User: Which surface of the target, a SWIM-type domain-containing protein from Streptosporangium, does this 87-residue minibinder cover?

Target: MKQIAELIGLEADRAAEATLVRGGELERSGAVQLVRFSPSLVTAEVDDGAAYVEFRVVDGVLRWYCTCAEGRSGALCAHCVATAQSVRRRTGGKASPGGSSTAASASTARIAL

Starting binder: HFYGMILAIIRRYRRRGVRSRRDMRRFRRDIRRLIRRNLRWIRRQRSEDLIDFLEWLLDYLEDNEDAGEIDDITFQYMEAWVEELAA

Structure prediction before any mutation:
């Protein structure tokens, strides 16, 4: 099963440049407050509750939603990107793009799969 | 049962708090010891999901040792993951 943090990161990295910039600013400013955090569901309040973000994994497929106008139309908005950055910071720890999926193959071969 | 044992370790460190590099090293060591004691059982499950969790957890604890801190929402994530694996 792909974990939600991995899927969120992949999708957020494909966002438009302006969205990445705005989302990064929101995350750096401390605007993201994670409310639910699990491998299949992430919810957050962004910008003092001005927006609610939900990421959910259904049958291995990432779904996203935000209450803002852009998000209601189905777009991966800046609030979604900000939430994705908060999740990445908490689950990856390092700034490695491979840390979410391929780090399992390098460091952790010690479990002897 | 393995899931109960790993959940007990996670909850113990959540209750205590992890607030130093030493705490991180102790947490990682407790997890590694449990994995070693149960390695045959773990392999017999043939569960990629279980392996993914264990590898993520060990990597997280190693990569964040210098930070020396785990916030409560991250403990929630760990517990939720174990619960999903056990379901």

Model: It covers a strand and its following loop, the end of a helix, and parts of both ends of the target chain, mainly using its own third and fourth helices. The structures and binding changes are all computed, and none has been confirmed by measurement. Each variant is compared with the baseline, the best design so far.

User: Is R43L+Y60L harmful or helpful?

Model: Neither, by prediction, so the baseline stays. Binder Arg43, in helix 2, hydrogen-bonds to the backbone of target Ala112, whereas leucine rests against target Thr108 in a shifted pose. Binder position 60 only grazes target Arg90 with either side chain. Contacts gained and lost elsewhere may cancel out.

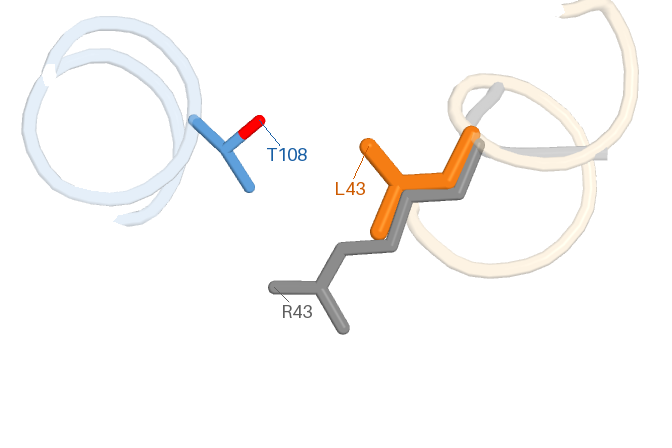
R43L near target Thr108, with the old binder laid onto the new pose, the old side chain gray, the new one orange and the target blue. These views use one predicted model apiece and draw its polar contacts as dashes; the text follows the consensus of the predictions, so the two can differ.

User: Does binding get worse or better with I51E+D59N+Y60W?

Model: Far better, the predictions say, and this becomes the baseline. In helix 3, Trp60 hydrogen-bonds to the backbone of target Arg90 and lies against Thr91, where tyrosine hardly made contact. Asn59 gives up aspartate's salt bridge to target Arg110, and Glu51 touches target Thr108 and Ile111 rather than Ile111 and Leu113. The pose shifts, bringing helix 2 against target Leu113. Tryptophan's broad ring and NH donor plausibly help, but no mutation is isolated here.

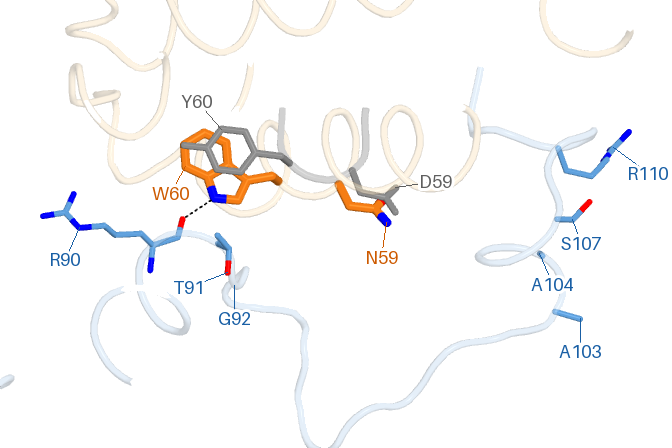
D59N and Y60W, with target residues including Arg90, Thr91 and Arg110.

User: Which direction does affinity move with D49Y?

Model: Predicted affinity stays put, as does the baseline. Binder Asp49 touches target Met1 and hydrogen-bonds to its backbone; tyrosine keeps only the touch. A new hydrogen bond from binder Tyr77 to target Gln3 may compensate.

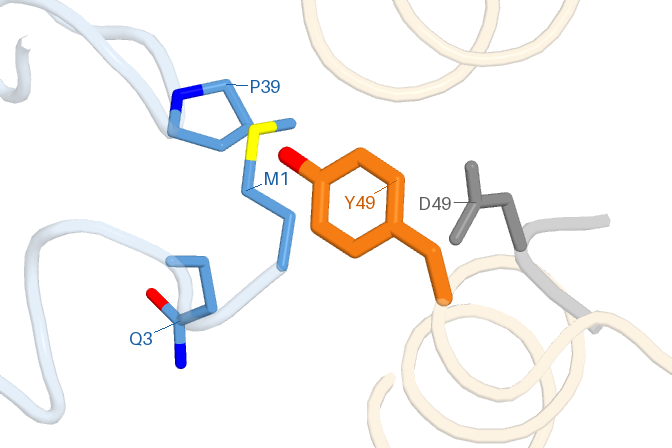
D49Y with target Met1, Gln3 and Pro39.

User: Does T74E cost us anything in binding?

Model: No, it gains predicted binding and joins the baseline. Binder Thr74, in helix 4, scarcely reaches target Arg90. Glutamate is longer and negatively charged, and it forms a salt bridge with that arginine, which likely explains the gain.

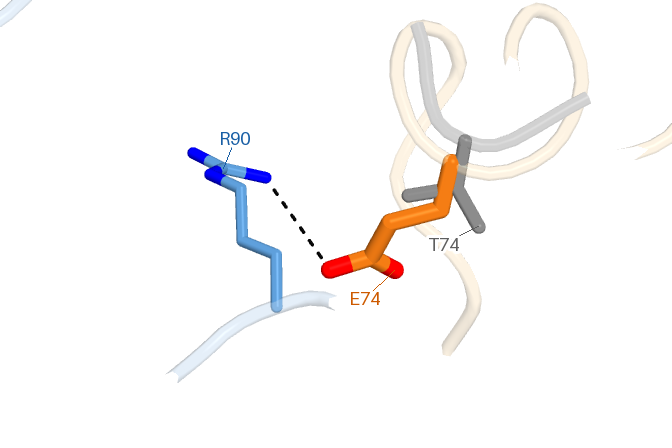
T74E with target Arg90.

User: If the baseline acquires I73E, which way would binding move?

Model: Steeply downward in the predictions, so Ile73 stays. This helix 4 residue nestles against target Leu34, Phe37 and Arg90. Glutamate makes a salt bridge to Arg90 but loses the leucine and phenylalanine. Apparently another charge pair cannot replace that hydrophobic packing.

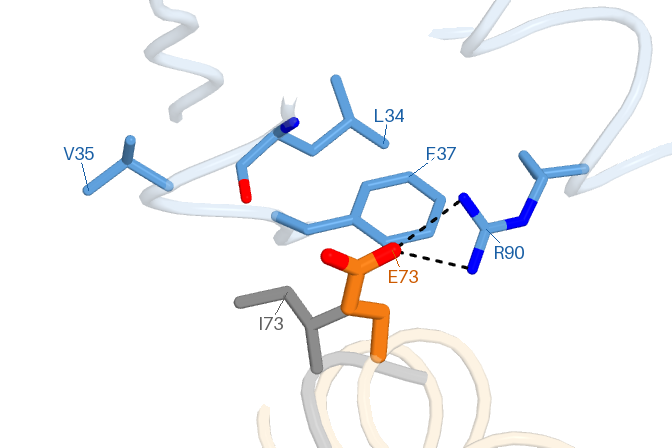
I73E with target Leu34, Val35, Phe37 and Arg90.

User: Tell me whether E74V+Y77F leaves binding better or worse than the baseline.

Model: Worse, as modelled, so neither is kept. Binder Val74 cannot form the salt bridge to target Arg90, while Phe77 retains tyrosine's contacts with target Phe37, Ser38, Pro39 and Thr91. The lost bridge is the likelier cause, though the missing hydroxyl could contribute.

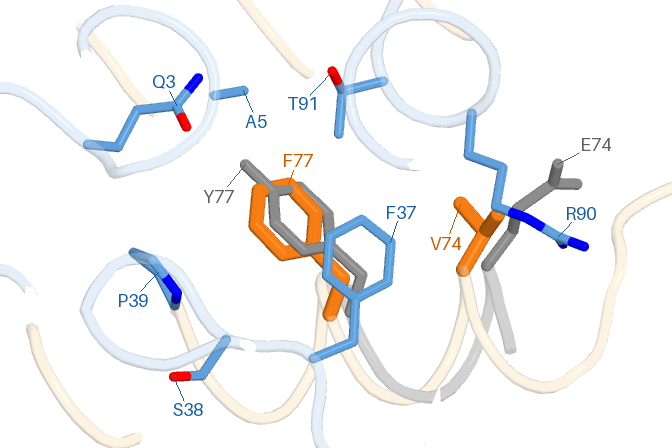
E74V+Y77F, with target residues including Phe37, Pro39, Arg90 and Thr91.

User: Is R32E+R36I+E74L harmful or helpful?

Model: Harmful, by prediction, and it is dropped. In helix 2, Arg32 and Arg36 both lie against target Leu113, and Arg32 hydrogen-bonds to its backbone. Their replacements make no lasting contact. Binder Leu74 also forfeits the bridge to target Arg90, so either region could account for the decline.

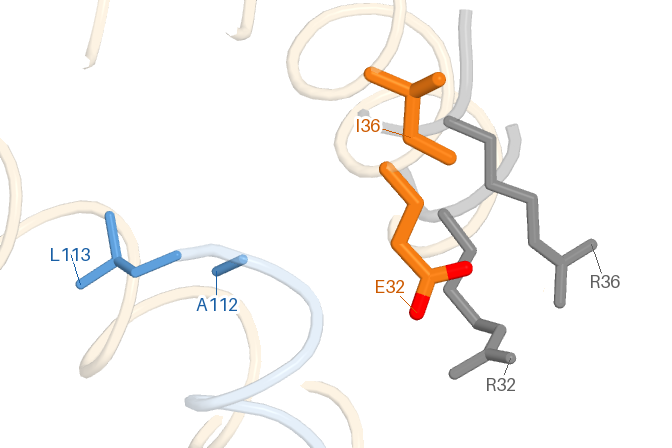
R32E and R36I with target Ala112 and Leu113.

User: Can you tell me whether binding gets worse or better with E84N?

Model: It is expected to get far worse, so Glu84 stays. Near the end of helix 4, that glutamate sits against target Pro39 and hydrogen-bonds to Ser40. Asparagine is shorter and uncharged, but this variant yields no reliable pose, so its contacts cannot explain the loss.

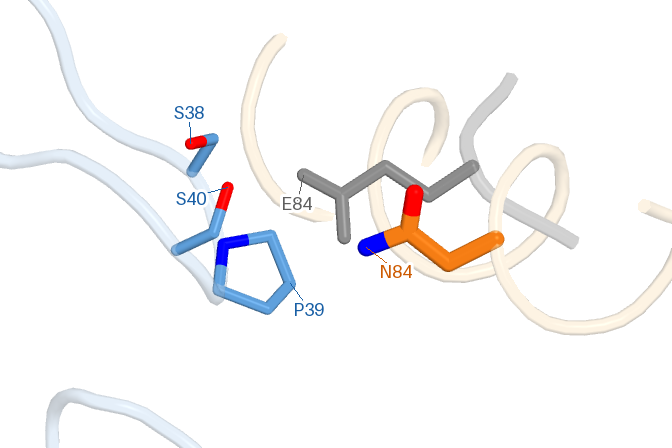
E84N with target Ser38, Pro39 and Ser40.

User: Which direction does affinity move with E84D?

Model: Sharply downward, as computed, and the baseline stands. Aspartate keeps the charge, yet loses the hydrogen bond to target Ser40 and only brushes Pro39. It is one carbon shorter than glutamate, which suggests that charge without reach is insufficient.

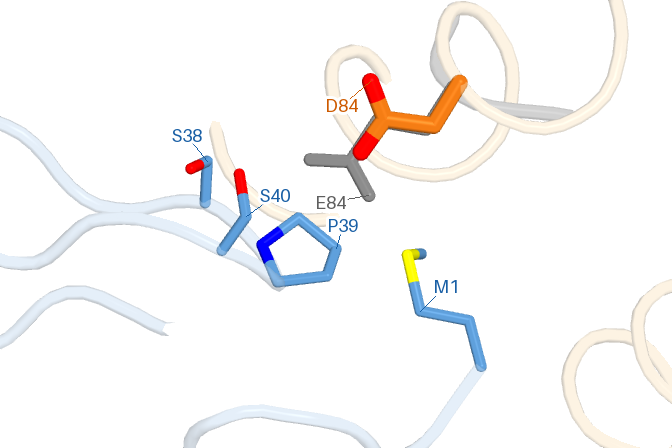
E84D with target Met1, Ser38, Pro39 and Ser40.

User: Does A80S cost us any binding?

Model: No cost is predicted, but no gain either, so Ala80 stays. Both side chains sit against target Ser38 from helix 4. Serine is probably small enough to fit, and its hydroxyl picks up no new bond to the target.

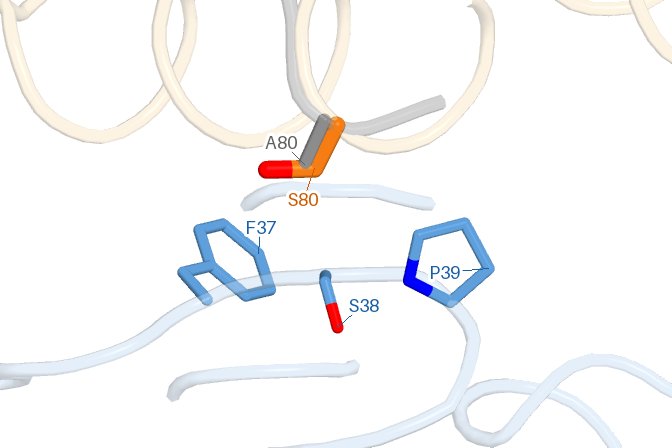
A80S with target Phe37, Ser38 and Pro39.

User: Suppose the baseline acquires E84Y. Where would binding go?

Model: Downward, by prediction, so it is set aside. Tyrosine still meets target Pro39 but lacks glutamate's hydrogen bond to Ser40. Binder Arg32, Leu54 and Tyr77 also lose packing against target Leu113, Ile111 and Pro39, respectively. Covering the proline seems to be only part of this position's job.

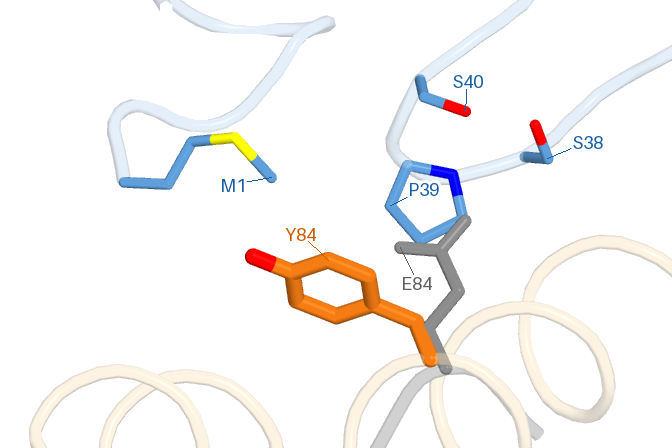
E84Y with target Met1, Ser38, Pro39 and Ser40.

User: Tell me whether D63N leaves binding better or worse.

Model: Neither; modelled binding is about equal, and the baseline is unchanged. Binder Asp63, in helix 3, has no stable partner, and asparagine merely skims target Thr102. The position looks peripheral.

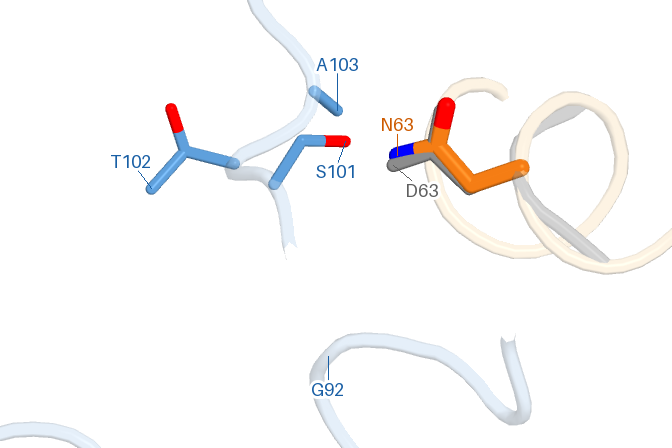
D63N with target Gly92, Ser101, Thr102 and Ala103, the old binder laid onto the new pose.

User: Is E51I+W60F+E74T harmful or helpful?

Model: Very harmful in the predictions, so it is discarded. Binder Phe60 lacks tryptophan's ring NH, loses the hydrogen bond to the backbone of target Arg90, and hardly meets Thr91. Binder Thr74 loses the salt bridge to that arginine. Binder Ile51 trades glutamate's packing against target Thr108 for a faint touch on Ile111. These losses arrive together, so their shares are uncertain.

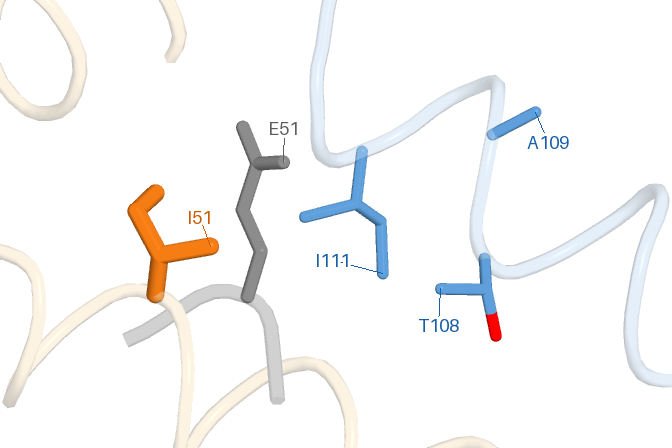
E51I with target Thr108, Ala109 and Ile111.

User: Does binding get worse or better with D49V+Q76L?

Model: Far worse, as computed, and neither is kept. Binder Asp49 and Gln76 hydrogen-bond to the backbones of target Met1 and Phe37, respectively, which nonpolar side chains cannot do. The pose shifts, and binder Trp56 and Trp60 lose their bonds to the target backbone too. Since D49Y gives up the Met1 bond without a predicted penalty, Gln76 is the stronger suspect, though it is not tested alone.

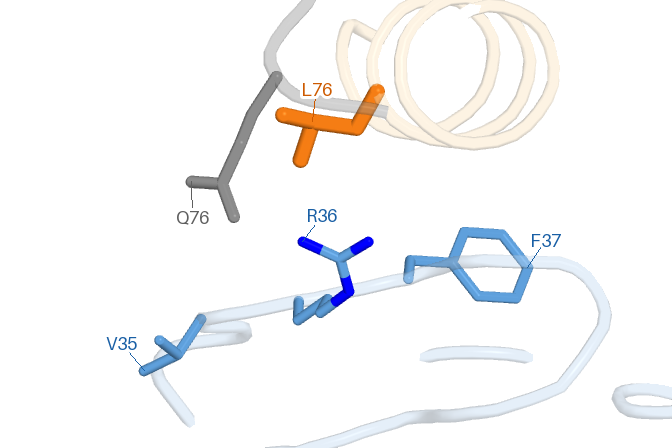
Q76L with target Val35, Arg36 and Phe37.

User: Which direction does affinity move with R32V+Y77M+E84Q?

Model: Predicted affinity falls a long way, so the baseline holds. Binder Val32 still touches target Leu113, but without arginine's hydrogen bond. Binder Met77 meets target Phe37 and Arg90, abandoning the ring's contacts with Ser38, Pro39 and Thr91. Binder Gln84 loses the bond to target Ser40. The pose also shifts and Trp60 loses its hold, so no single mutation can be blamed.

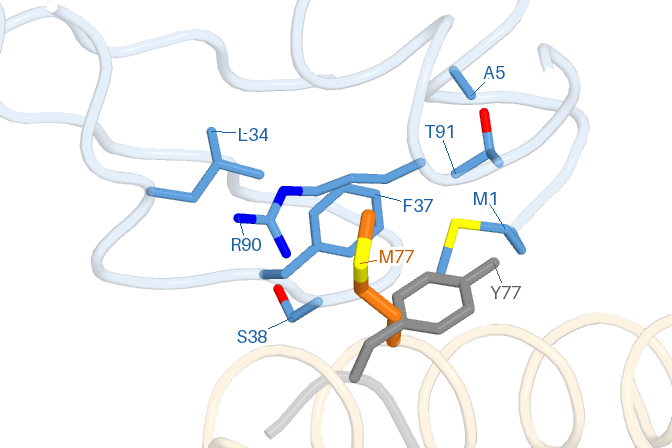
Y77M, with target residues including Phe37, Ser38, Arg90 and Thr91.

User: Does E51V cost us anything?

Model: No; computed binding holds about level, and the baseline keeps Glu51. Valine lies against target Arg110 instead of Thr108. Binder Asp52 gains a salt bridge to that arginine and binder Glu55 packs against it, apparently an even exchange.

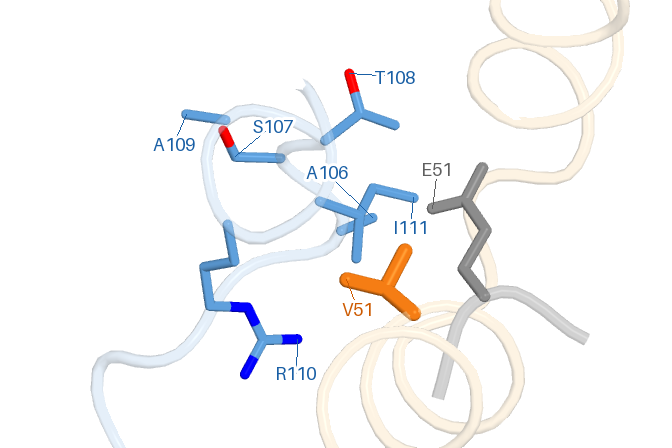
E51V with target Ala106 through Ile111.

User: If the baseline acquires I73W, which way would binding move?

Model: Far downward, by prediction, so isoleucine stays. The variant has no trustworthy pose from which to read contacts. Tryptophan may be too bulky for the spot that isoleucine fills among target Leu34, Phe37 and Arg90. Together with I73E, this suggests that both size and hydrophobicity matter.

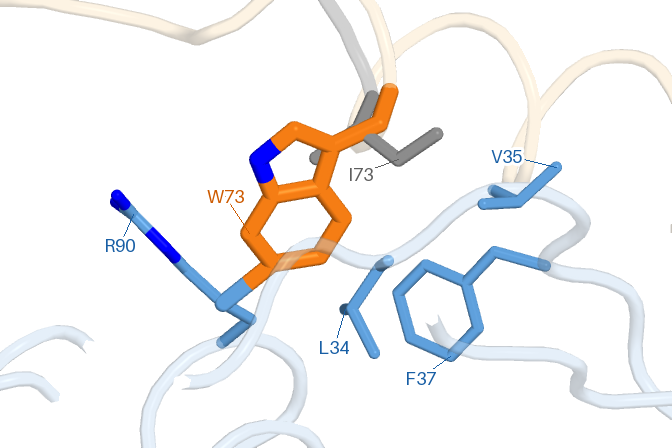
I73W with target Leu34, Val35, Phe37 and Arg90.

User: Tell me whether E51I+E69R leaves binding better or worse than the baseline.

Model: Better, as predicted, and both are carried forward. Where binder Glu51 rests on target Thr108, isoleucine lies against Ala106, Ser107, Thr108, Arg110 and Ile111. Binder Leu39 and Arg43 also engage target Thr108, and binder Glu48 meets target Ser105. Position 69, in a binder loop, makes no lasting contact before or after.

Closer packing against the target's tail is a plausible cause. However, Ile51 makes little contact in E51I+W60F+E74T, so its fit seems to depend on context, and an indirect effect of Arg69 cannot be excluded.

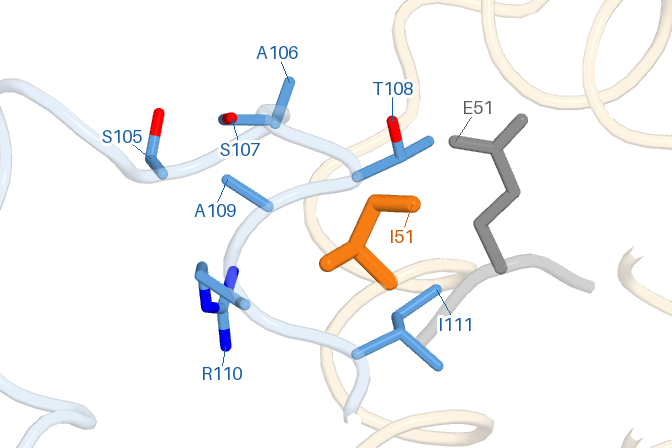
E51I with target Ser105 through Ile111.

User: Which design is best overall?

Model: That variant, which is predicted to bind far better than the start. It carries D59N+Y60W+E69R+T74E, with position 51 back at its original isoleucine.

Final binder: HFYGMILAIIRRYRRRGVRSRRDMRRFRRDIRRLIRRNLRWIRRQRSEDLIDFLEWLLNWLEDNEDAGRIDDIEFQYMEAWVEELAA

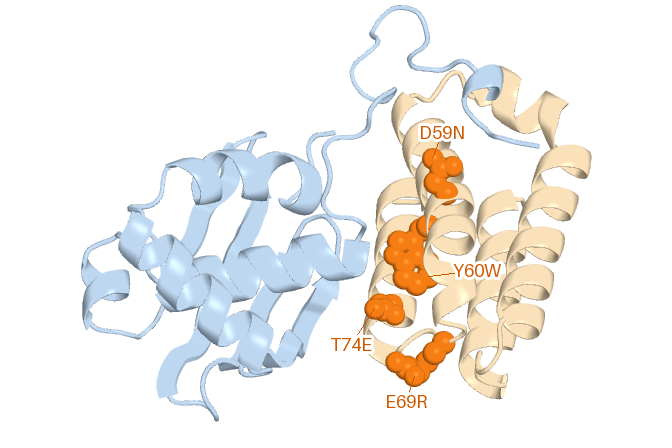
The whole final complex, with the target pale blue, the binder pale orange and side chains that differ from the start as orange spheres.

User: What does this target want from a binder?

Model: Along helix 4, the predictions favor a medium-sized hydrophobic residue, Ile73, against target Leu34 and Phe37, and an acidic Glu74 paired with target Arg90. They also favor Glu84 reaching target Ser40. Single mutations support each of these choices.

Evidence from combined mutations favors binder Trp60 and Gln76 as hydrogen-bonding partners for the backbones of target Arg90 and Phe37, and an aromatic ring at binder position 77 over target Phe37 to Pro39. It also points to binder Ile51, Arg32 and Arg36 for holding the target's C-terminal tail. Binder position 80 accepts small alanine or serine, and D49Y and D63N are tolerated.

The predictions argue against glutamate or a bulky ring at binder position 73, against shortening Glu84 or making it aromatic, and against removing the charge at 74. Combinations that strip the hydrogen-bonding groups from 60 or 76 are also best avoided.